# A nanobody against a cyanobacterial beta-N-acetylhexosaminidase

## The binding surface

The nanobody covers a surface built from helices, neighboring strands and a loop, with aromatic and aliphatic side chains set among polar ones. The target is a beta-N-acetylhexosaminidase from Cyanobacteriota, possibly a single domain of it. All structures and outcomes here come from computation, and none is measured in an assay.

Target sequence: MAWVFSLSAECGTKQSEAEQFAQYFNQISWTISNGTHSQCRAEIFQDIEENWWCRVCPSGISEIGIDTPESAYLMTEIGIFLYHSLRFAPPFRYALVGMEVDEFRTYSELIEESALVFPGLVLAEAVWQATGSDSVFRSFSLGYVWKPYEGEVYRPLIASPDLKNKLDELLSVG

Starting nanobody: QVQLQESGGGLVQPGGSLRLSCAASGTDVSKSALGWYRQAPGKERELVASILSERLKIYAESVEGRFTISRDNVKNTLYLQMNSLKPEDTAMYYCRDADSGSWGQGTQVTVSS

The two are predicted to dock like this:
């Protein structure tokens, strides 16, 4: 399966709630700073614990890797619009924006996590309480808290195999 | 307490324009996630537009290019400029503060010839 830039939201046990969440995102759009008109495609799926997810992919952009500083800027702008849109969305339990974030944690994995280190992680208040009410979370919207989003990062060593190889050669000199 | 009061609705012919206002108290519109929803007869409420800043505005696809959301921080008021109105824009229009969950009481927009 190809991994893309997206918002992934876990919507709990009812398929109808994930469908309402997907319907909301399928009907909205925005224009980003480069003039590109972006729309979302949302699809739902069920994880191994039988909880329903919605993956929201911005069209025309979600398939671009973060291989330049400009693409990191563009992905960050889209992430900001996704989080703003999320404040008006139907109910969900937890969500994250990023690359390859489809079912990034099942509910059991989330509850067992000793430190939630995902900038941009949004939790419904009940889920936040179940994870230990970590005080680093801030208010996101009514009934939701988050670790604030920090944007997407261009990382030269990830973006360039040539640079990575040069570094590996440097590190192997003995 | 957050209180929201809509006004500016009315009857208009197709192709016409209206400007809706949402006067807010108990919250600072310059720092709030505010939006307009609408509900047509027999349908669920749907988001029409939302604003966090002049550079962070979201629109329903059905109104993109025709409606403009804005705010006046001095008057503490949210606006929706509706141009090129169509019969399918007929609905009760509500403003909402996503942070408090508050709704206004609504203003009716009717587009018919």
């Amino acid at each position: 399966m190809a991994w893309v830039f997206s918002l992934s939201a876990e919507c709990g046990t009812k398929q109808s709630e994930a469908e309402q969440f997907a319907q909301y995102f399928n009907q909205i759009s925005w224009t980003i700073s480069n003039g590109t008109h972006s729309q979302c495609r949302a699809e739902i799926f069920q994880d191994i614990e039988e909880n329903w997810w919605c993956r929201v992919c911005p069209s025309g952009i979600s398939e671009i890797g973060i291989d330049t500083p400009e693409s990191a800027y563009l992905m960050t702008e889209i992430g900001i619009f996704l989080y703003h849109s999320l404040r008006f969305a139907p109910p969900f339990r937890y969500a994250l924006v990023g690359m390859e974030v489809d079912e990034f944690r099942t509910y059991s994995e989330l509850i067992e996590e000793s430190a939630l280190v995902f900038p941009g992680l949004v939790l419904a208040e009940a889920v936040w309480q179940a994870t230990g009410s970590d005080s680093v979370f801030r208010s996101f919207s009514l009934g939701y808290v988050w670790k604030p989003y920090e944007g997407e990062v261009y990382r030269p060593l990830i973006a360039s195999p040539d640079l990575k190889n040069k570094l590996d050669e440097l590190l192997s000199v003995g | 307490q957050v209180q929201l009061q809509e006004s500016g609705g009315g009857l208009v012919q197709p192709g016409g324009s209206l400007r809706l206002s949402c006067a807010a108290s108990g919250t600072d519109v310059s720092k709030s996630a505010l939006g307009w929803y609408r509900q047509a007869p027999g349908k669920e409420r749907e988001l029409v537009a939302s604003i966090l800043s002049e550079r962070l505005k979201i629109y329903a696809e059905s109104v993109e290019g025709r409606f403009t959301i804005s705010r006046d921080n001095v008057k503490n008021t949210l606006y929706l400029q509706m141009n090129s109105l169509k019969p399918e824009d007929t609905a009760m229009y509500y403003c909402r503060d996503a942070d408090s969950g508050s709704w206004g009481q609504g203003t009716q927009v009717t587009v018919s010839s």

Residues are numbered sequentially along each chain, not by an antibody scheme. In the starting complex, the binder's Ala33, Tyr37, Leu47, Ser50 and Ala98 gather around the target's Phe88. CDR2 lies across the target's Ile28, Trp30, Ile80, Phe81, His84 and Ser85, while CDR3 reaches its Arg87 and Leu142. Each step makes one or two swaps in the parent, the best design up to that point.

## CDR2 and CDR3 along the target's helix

Step 1 combines R55F in CDR2 with G101S in CDR3, and the variant is predicted to perform worse than the parent. Binder position 55 only grazes the target's Phe81 before and after, as position 101 does its Leu142. Elsewhere, the binder's Ala33 gains packing against the target's Arg87, and its Asp99 forms a salt bridge with the same arginine. These contacts do not explain the decline, which cannot be assigned to either swap.

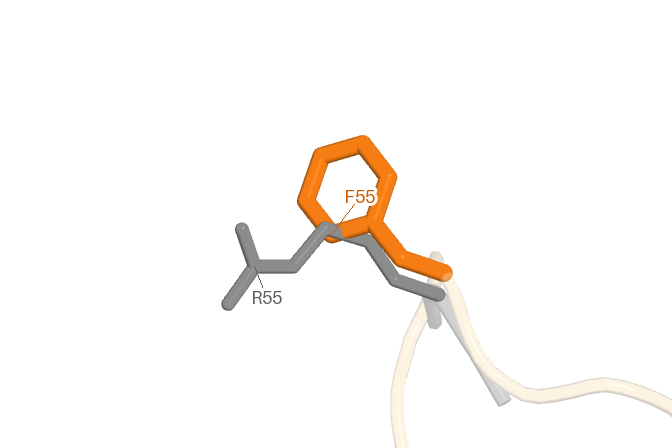
R55F, with no target residue near enough to draw; close-ups show the old side chain in gray, the new one in orange and target residues in blue. Throughout, dashed lines are the polar contacts of just the one model drawn; a bond that most other predictions lack is treated as absent in the text.

Step 2 makes S50P in CDR2. Set against the parent, this variant is a far weaker predicted binder. The binder's Ser50 hydrogen-bonds to the target's His84 and rests against its Phe88, whereas the proline variant cannot be placed reliably on the target. Proline has no hydroxyl and also constrains the backbone, and either property could contribute.

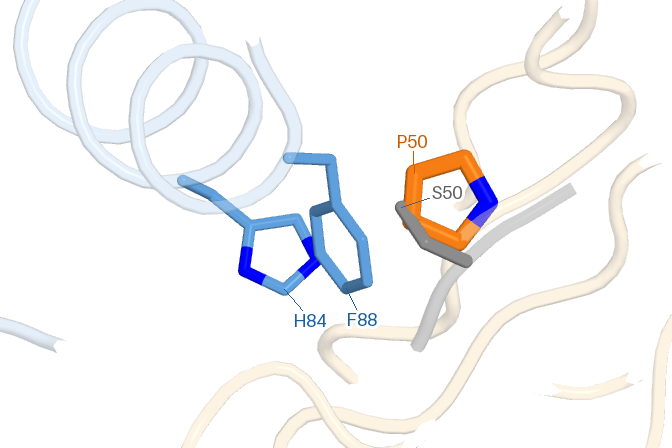
S50P beside the target's His84 and Phe88.

Step 3 pairs S50A with L56D, both in CDR2, and is likely a major setback. No dependable pose emerges. Alanine removes the hydroxyl available to the target's His84, and aspartate puts a charge where the binder's Leu56 lies against the target's hydrophobic Ile80 and Phe81. Both are plausible costs, but this step does not separate them.

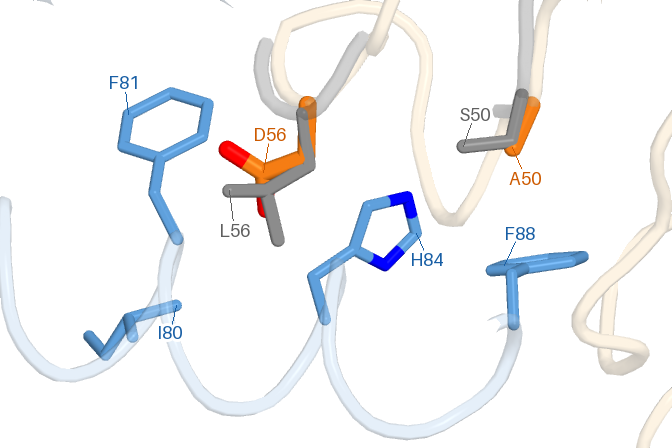
S50A and L56D with the target's Ile80, Phe81, His84 and Phe88.

Step 4 introduces D99Y in CDR3, and the modelled interaction gains strength over the parent. The binder's Asp99 makes only marginal contact with the target's Phe140, Ser141 and Leu142. Tyr99 packs against the target's Arg87 and Phe140 and makes a backbone-to-backbone hydrogen bond with Leu142. An aromatic ring can lie against both an arginine and a phenylalanine, which probably accounts for the gain. D99Y is carried forward.

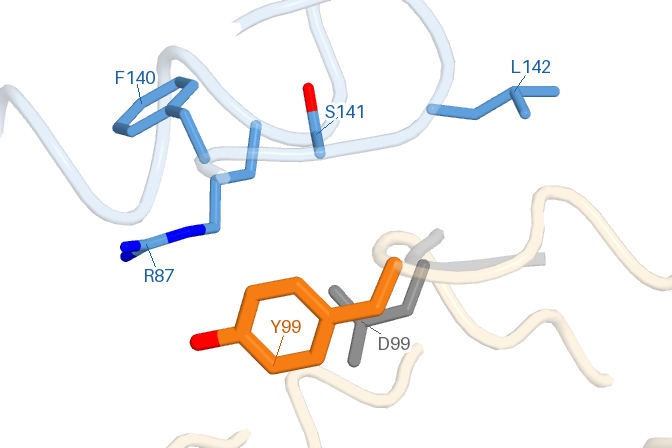
D99Y among the target's Arg87, Phe140, Ser141 and Leu142.

Step 5 combines I51T in CDR2 with A98R in CDR3, and the variant is expected to perform far worse than the parent. Its position on the target is uncertain. In the parent, Ile51 barely reaches the target's His84, but Ala98 sits against the target's Arg87 and Phe88 and shares a backbone hydrogen bond with Leu142. A long, positive side chain beside Arg87 could cause crowding and repulsion, although I51T may also contribute.

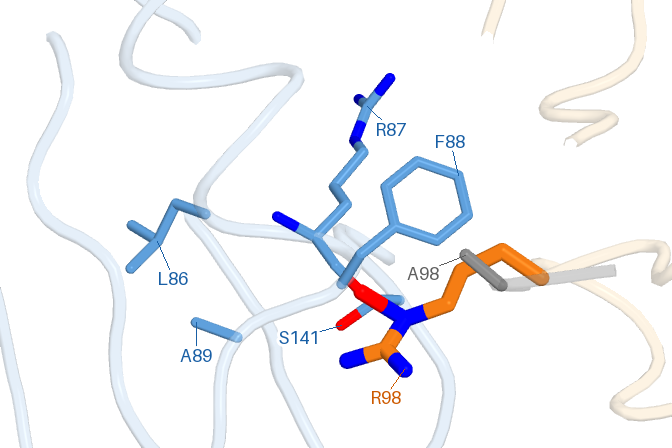
A98R near the target's Arg87, Phe88 and Ser141.

Step 6 makes I58W in CDR2 and A98Q in CDR3, giving a much weaker predicted binder than the parent. Again there is no trustworthy pose. The binder's Ile58 nestles among the target's Ile28, Phe81, His84 and Ser85, where tryptophan may be too bulky. Glutamine likewise enlarges the alanine next to the target's Arg87 and Phe88, so crowding is possible at either site.

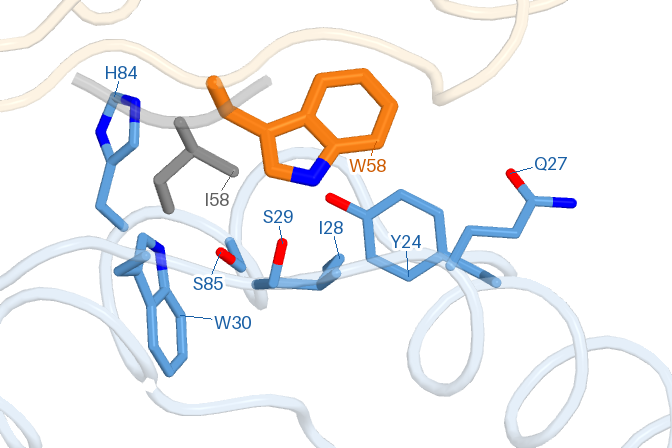
I58W with the target's Tyr24, Ile28, Trp30, His84 and Ser85.

## The CDR2 face and the surroundings of the target's Phe88

Step 7, L56I in CDR2, is likely an improvement. Leucine and isoleucine both pack against the target's Ile80, Phe81 and His84, so the contacts alone do not explain the gain. Isoleucine keeps the hydrophobic character but branches closer to the backbone, which may fit this helical surface better. L56I joins D99Y in the parent.

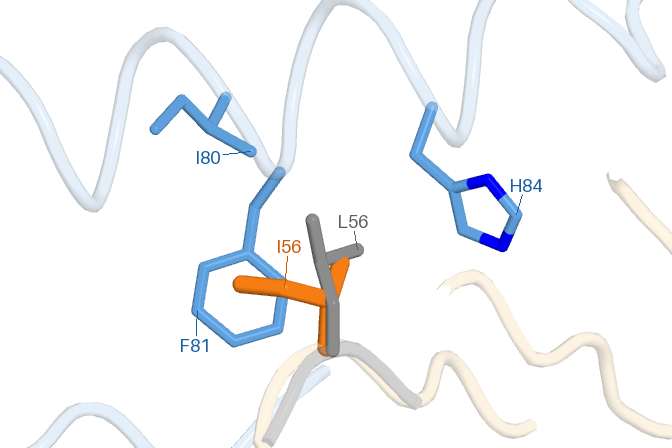
L56I against the target's Ile80, Phe81 and His84.

Step 8 makes S50F, and the predicted interaction loses a great deal of strength against the parent. The binder's Ser50 here touches the target's His84 and Phe88 and hydrogen-bonds to the histidine, while the phenylalanine variant has no reliable placement. The ring may be too large, but the feature shared by proline, alanine and phenylalanine is the missing hydroxyl. This suggests that the bond to His84 matters.

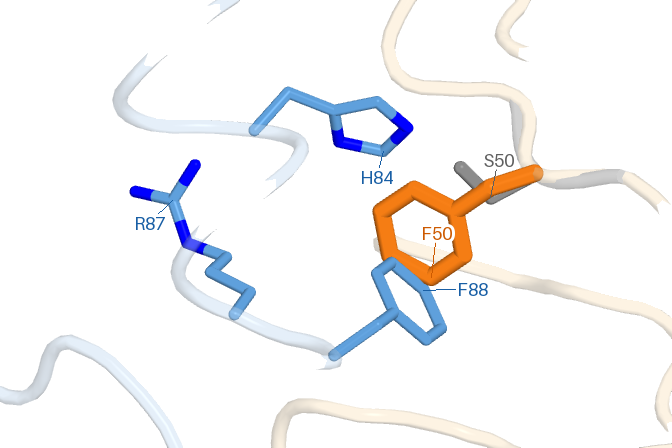
S50F laid onto the earlier design's pose, with the target's His84, Arg87 and Phe88.

Step 9 pairs G35E in CDR1 with I58F in CDR2, and the variant is computed to perform far worse than the parent. Its binding mode is unresolved. The binder's Gly35 just brushes the target's Phe88, so glutamate adds bulk and charge near that ring. Phenylalanine may overfill the space that the binder's Ile58 occupies among the target's Ile28, Trp30, Phe81 and His84. Neither swap is isolated.

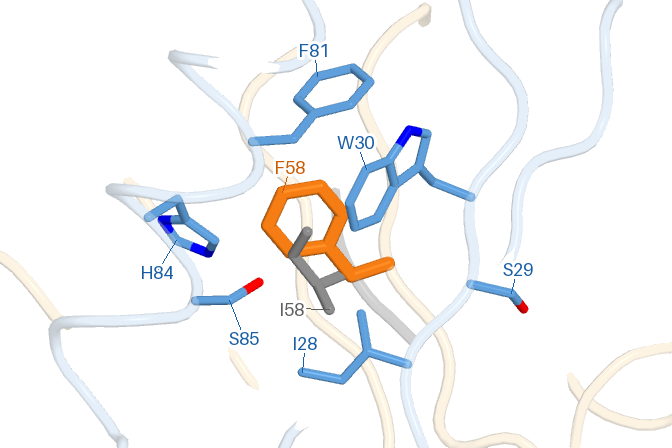
I58F among the target's Ile28, Trp30, Phe81 and His84.

Step 10 combines I58Q with Y99N, and the result is a far weaker predicted binder than the parent. The binder's Gln58 hydrogen-bonds to the target's Tyr24 and Ser85 and touches the serine, but gives up the packing on Ile28, Trp30, Phe81 and His84. Asn99 keeps the backbone bond to the target's Leu142 while losing tyrosine's contacts with Arg87 and Phe140. The new polar bonds apparently cannot make up for the packing lost across the two sites.

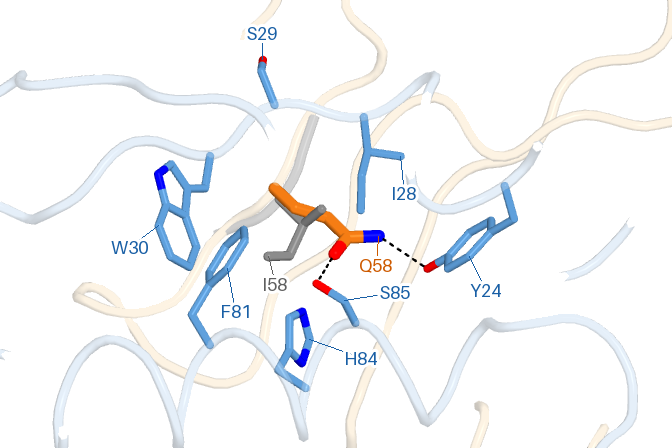
I58Q with the target's Tyr24, Ile28, Trp30, Phe81, His84 and Ser85.

## The edges of the CDR contacts

Step 11, K57I in CDR2, is likely a wash. The binder's Lys57 skims the target's Ser29, Trp30 and Phe81, and isoleucine skims just Trp30 and Phe81. The binder's Ser50 also loses its packing on the target's His84. Position 57 appears too peripheral for a hydrophobic side chain to add much, and the parent is unchanged.

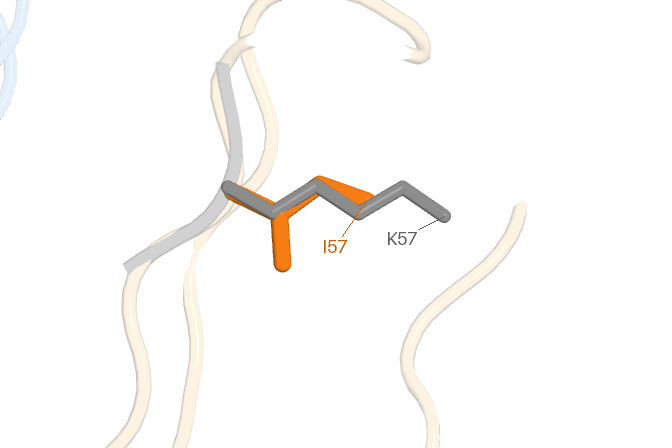
K57I, with no target residue close enough to be shown.

Step 12 makes S100W in CDR3, and the modelled interaction loses much of its strength against the parent. Serine and tryptophan both make only glancing contact with the target's Leu142, so the larger ring finds no new packing. The contacts do not account for a loss of this size.

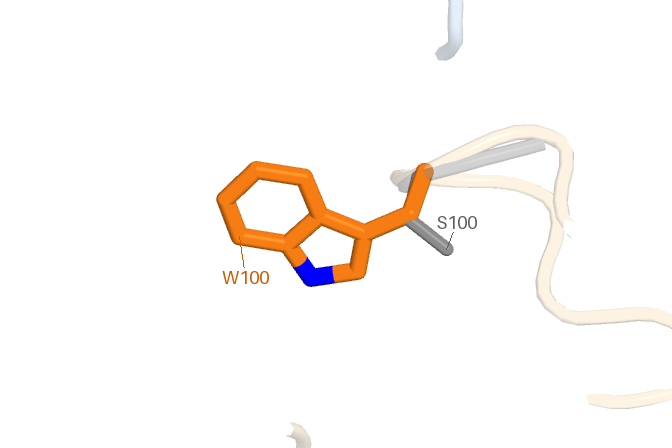
S100W, with no target residue within drawing range.

Step 13 combines K57I with I58V, and the variant is predicted to perform better than the parent. The binder's Ile57 remains marginal, while Val58 retains isoleucine's packing on the target's Ile28, Trp30, Phe81 and His84. Because K57I alone is about neutral in the same parent, the gain probably comes from I58V, alone or in concert with it. A compact hydrophobic residue may sit more comfortably here, consistent with the poor results for variants carrying tryptophan, phenylalanine or glutamine. Both swaps are carried forward.

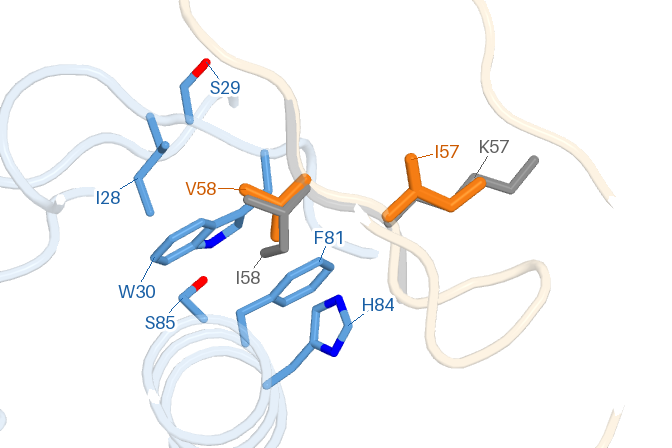
K57I and I58V with the target's Ile28, Trp30, Phe81 and His84.

Step 14 pairs L52V with I57N in CDR2. Relative to the parent, the variant is expected to be a much weaker binder. The binder's Val52 touches the target's His84 as leucine does, and Asn57 trades its faint contacts for a backbone hydrogen bond with the target's Thr31. The binder's Arg55 and Ile56 pick up the target's Ser33 and Glu77, respectively. However, Ile56 loses the target's Ile80 and His84, and Val58 loses Trp30. The loop seems to shift away from its hydrophobic footing, though either swap could be responsible.

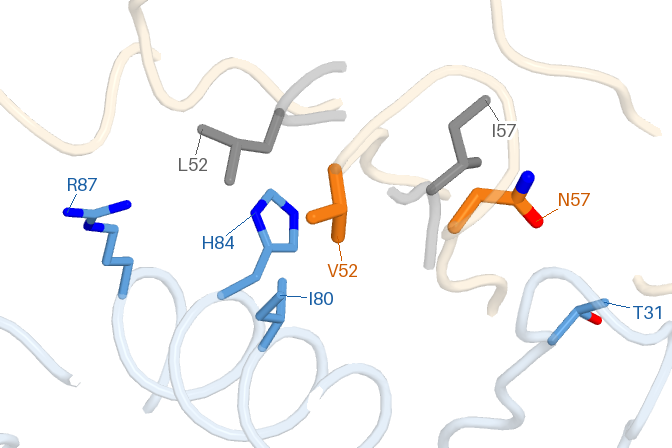
L52V and I57N near the target's Thr31, Ile80, His84 and Arg87.

Step 15, A98N in CDR3, is likely a severe setback. The binder's Asn98 keeps its contact with the target's Phe88 and its backbone bond to Leu142, but replaces packing on Arg87 with a hydrogen bond to that residue's backbone. In CDR2, Ser50 loses packing on the target's His84, and Val58 on its Phe81. Like arginine and glutamine, asparagine is larger and more polar than alanine, and it may disturb how the binder seats.

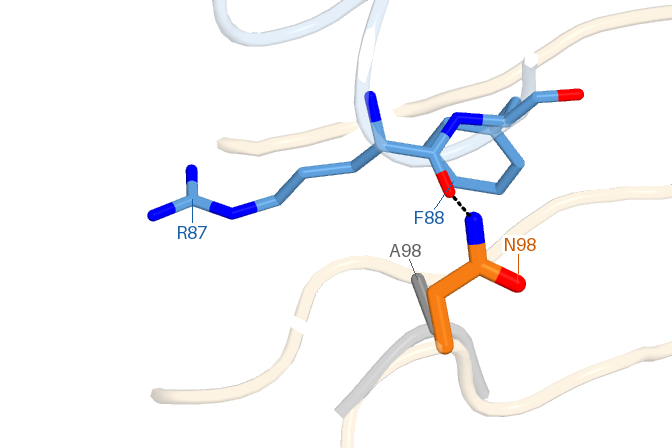
A98N beside the target's Arg87 and Phe88.

## What the target wants from a binder

The best design overall comes from step 13 and carries L56I, K57I, I58V and D99Y. It is predicted to bind far better than the starting nanobody, and its interface is modelled with confidence.

Final nanobody: QVQLQESGGGLVQPGGSLRLSCAASGTDVSKSALGWYRQAPGKERELVASILSERIIVYAESVEGRFTISRDNVKNTLYLQMNSLKPEDTAMYYCRDAYSGSWGQGTQVTVSS

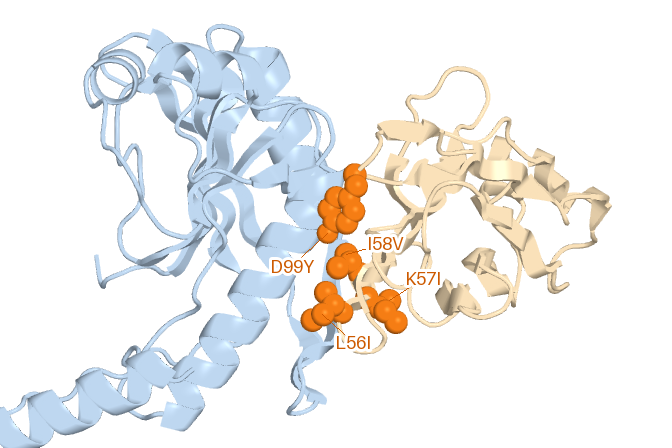
The whole final complex, with the target in pale blue, the binder in pale orange and the side chains that differ from the start as orange spheres.

The predictions favor compact, branched hydrophobic residues in CDR2: Ile56 against the target's Ile80, Phe81 and His84, and Val58 against its Ile28, Trp30, Phe81 and His84. They also favor keeping the binder's Ser50, whose small side chain hydrogen-bonds to the target's His84. In CDR3, they favor a small Ala98 next to the target's Arg87 and Phe88, and an aromatic Tyr99 against its Arg87 and Phe140. Binder position 57 accepts lysine or isoleucine.

Other contacts persist from the start but are never varied, so their importance is untested. The binder's Ala33, Tyr37 and Leu47 surround the target's Phe88, and its Tyr59 and Glu61 make backbone bonds to the target's Ser29 and Gln27.

The predictions argue against losing the hydroxyl at binder position 50, enlarging position 98 with polar side chains and placing tryptophan at 100. With less certainty, since these swaps come in pairs, they also disfavor charge at 56 and bulky or polar residues at 58. On this surface, new hydrogen bonds appear to be a poor exchange for close hydrophobic packing.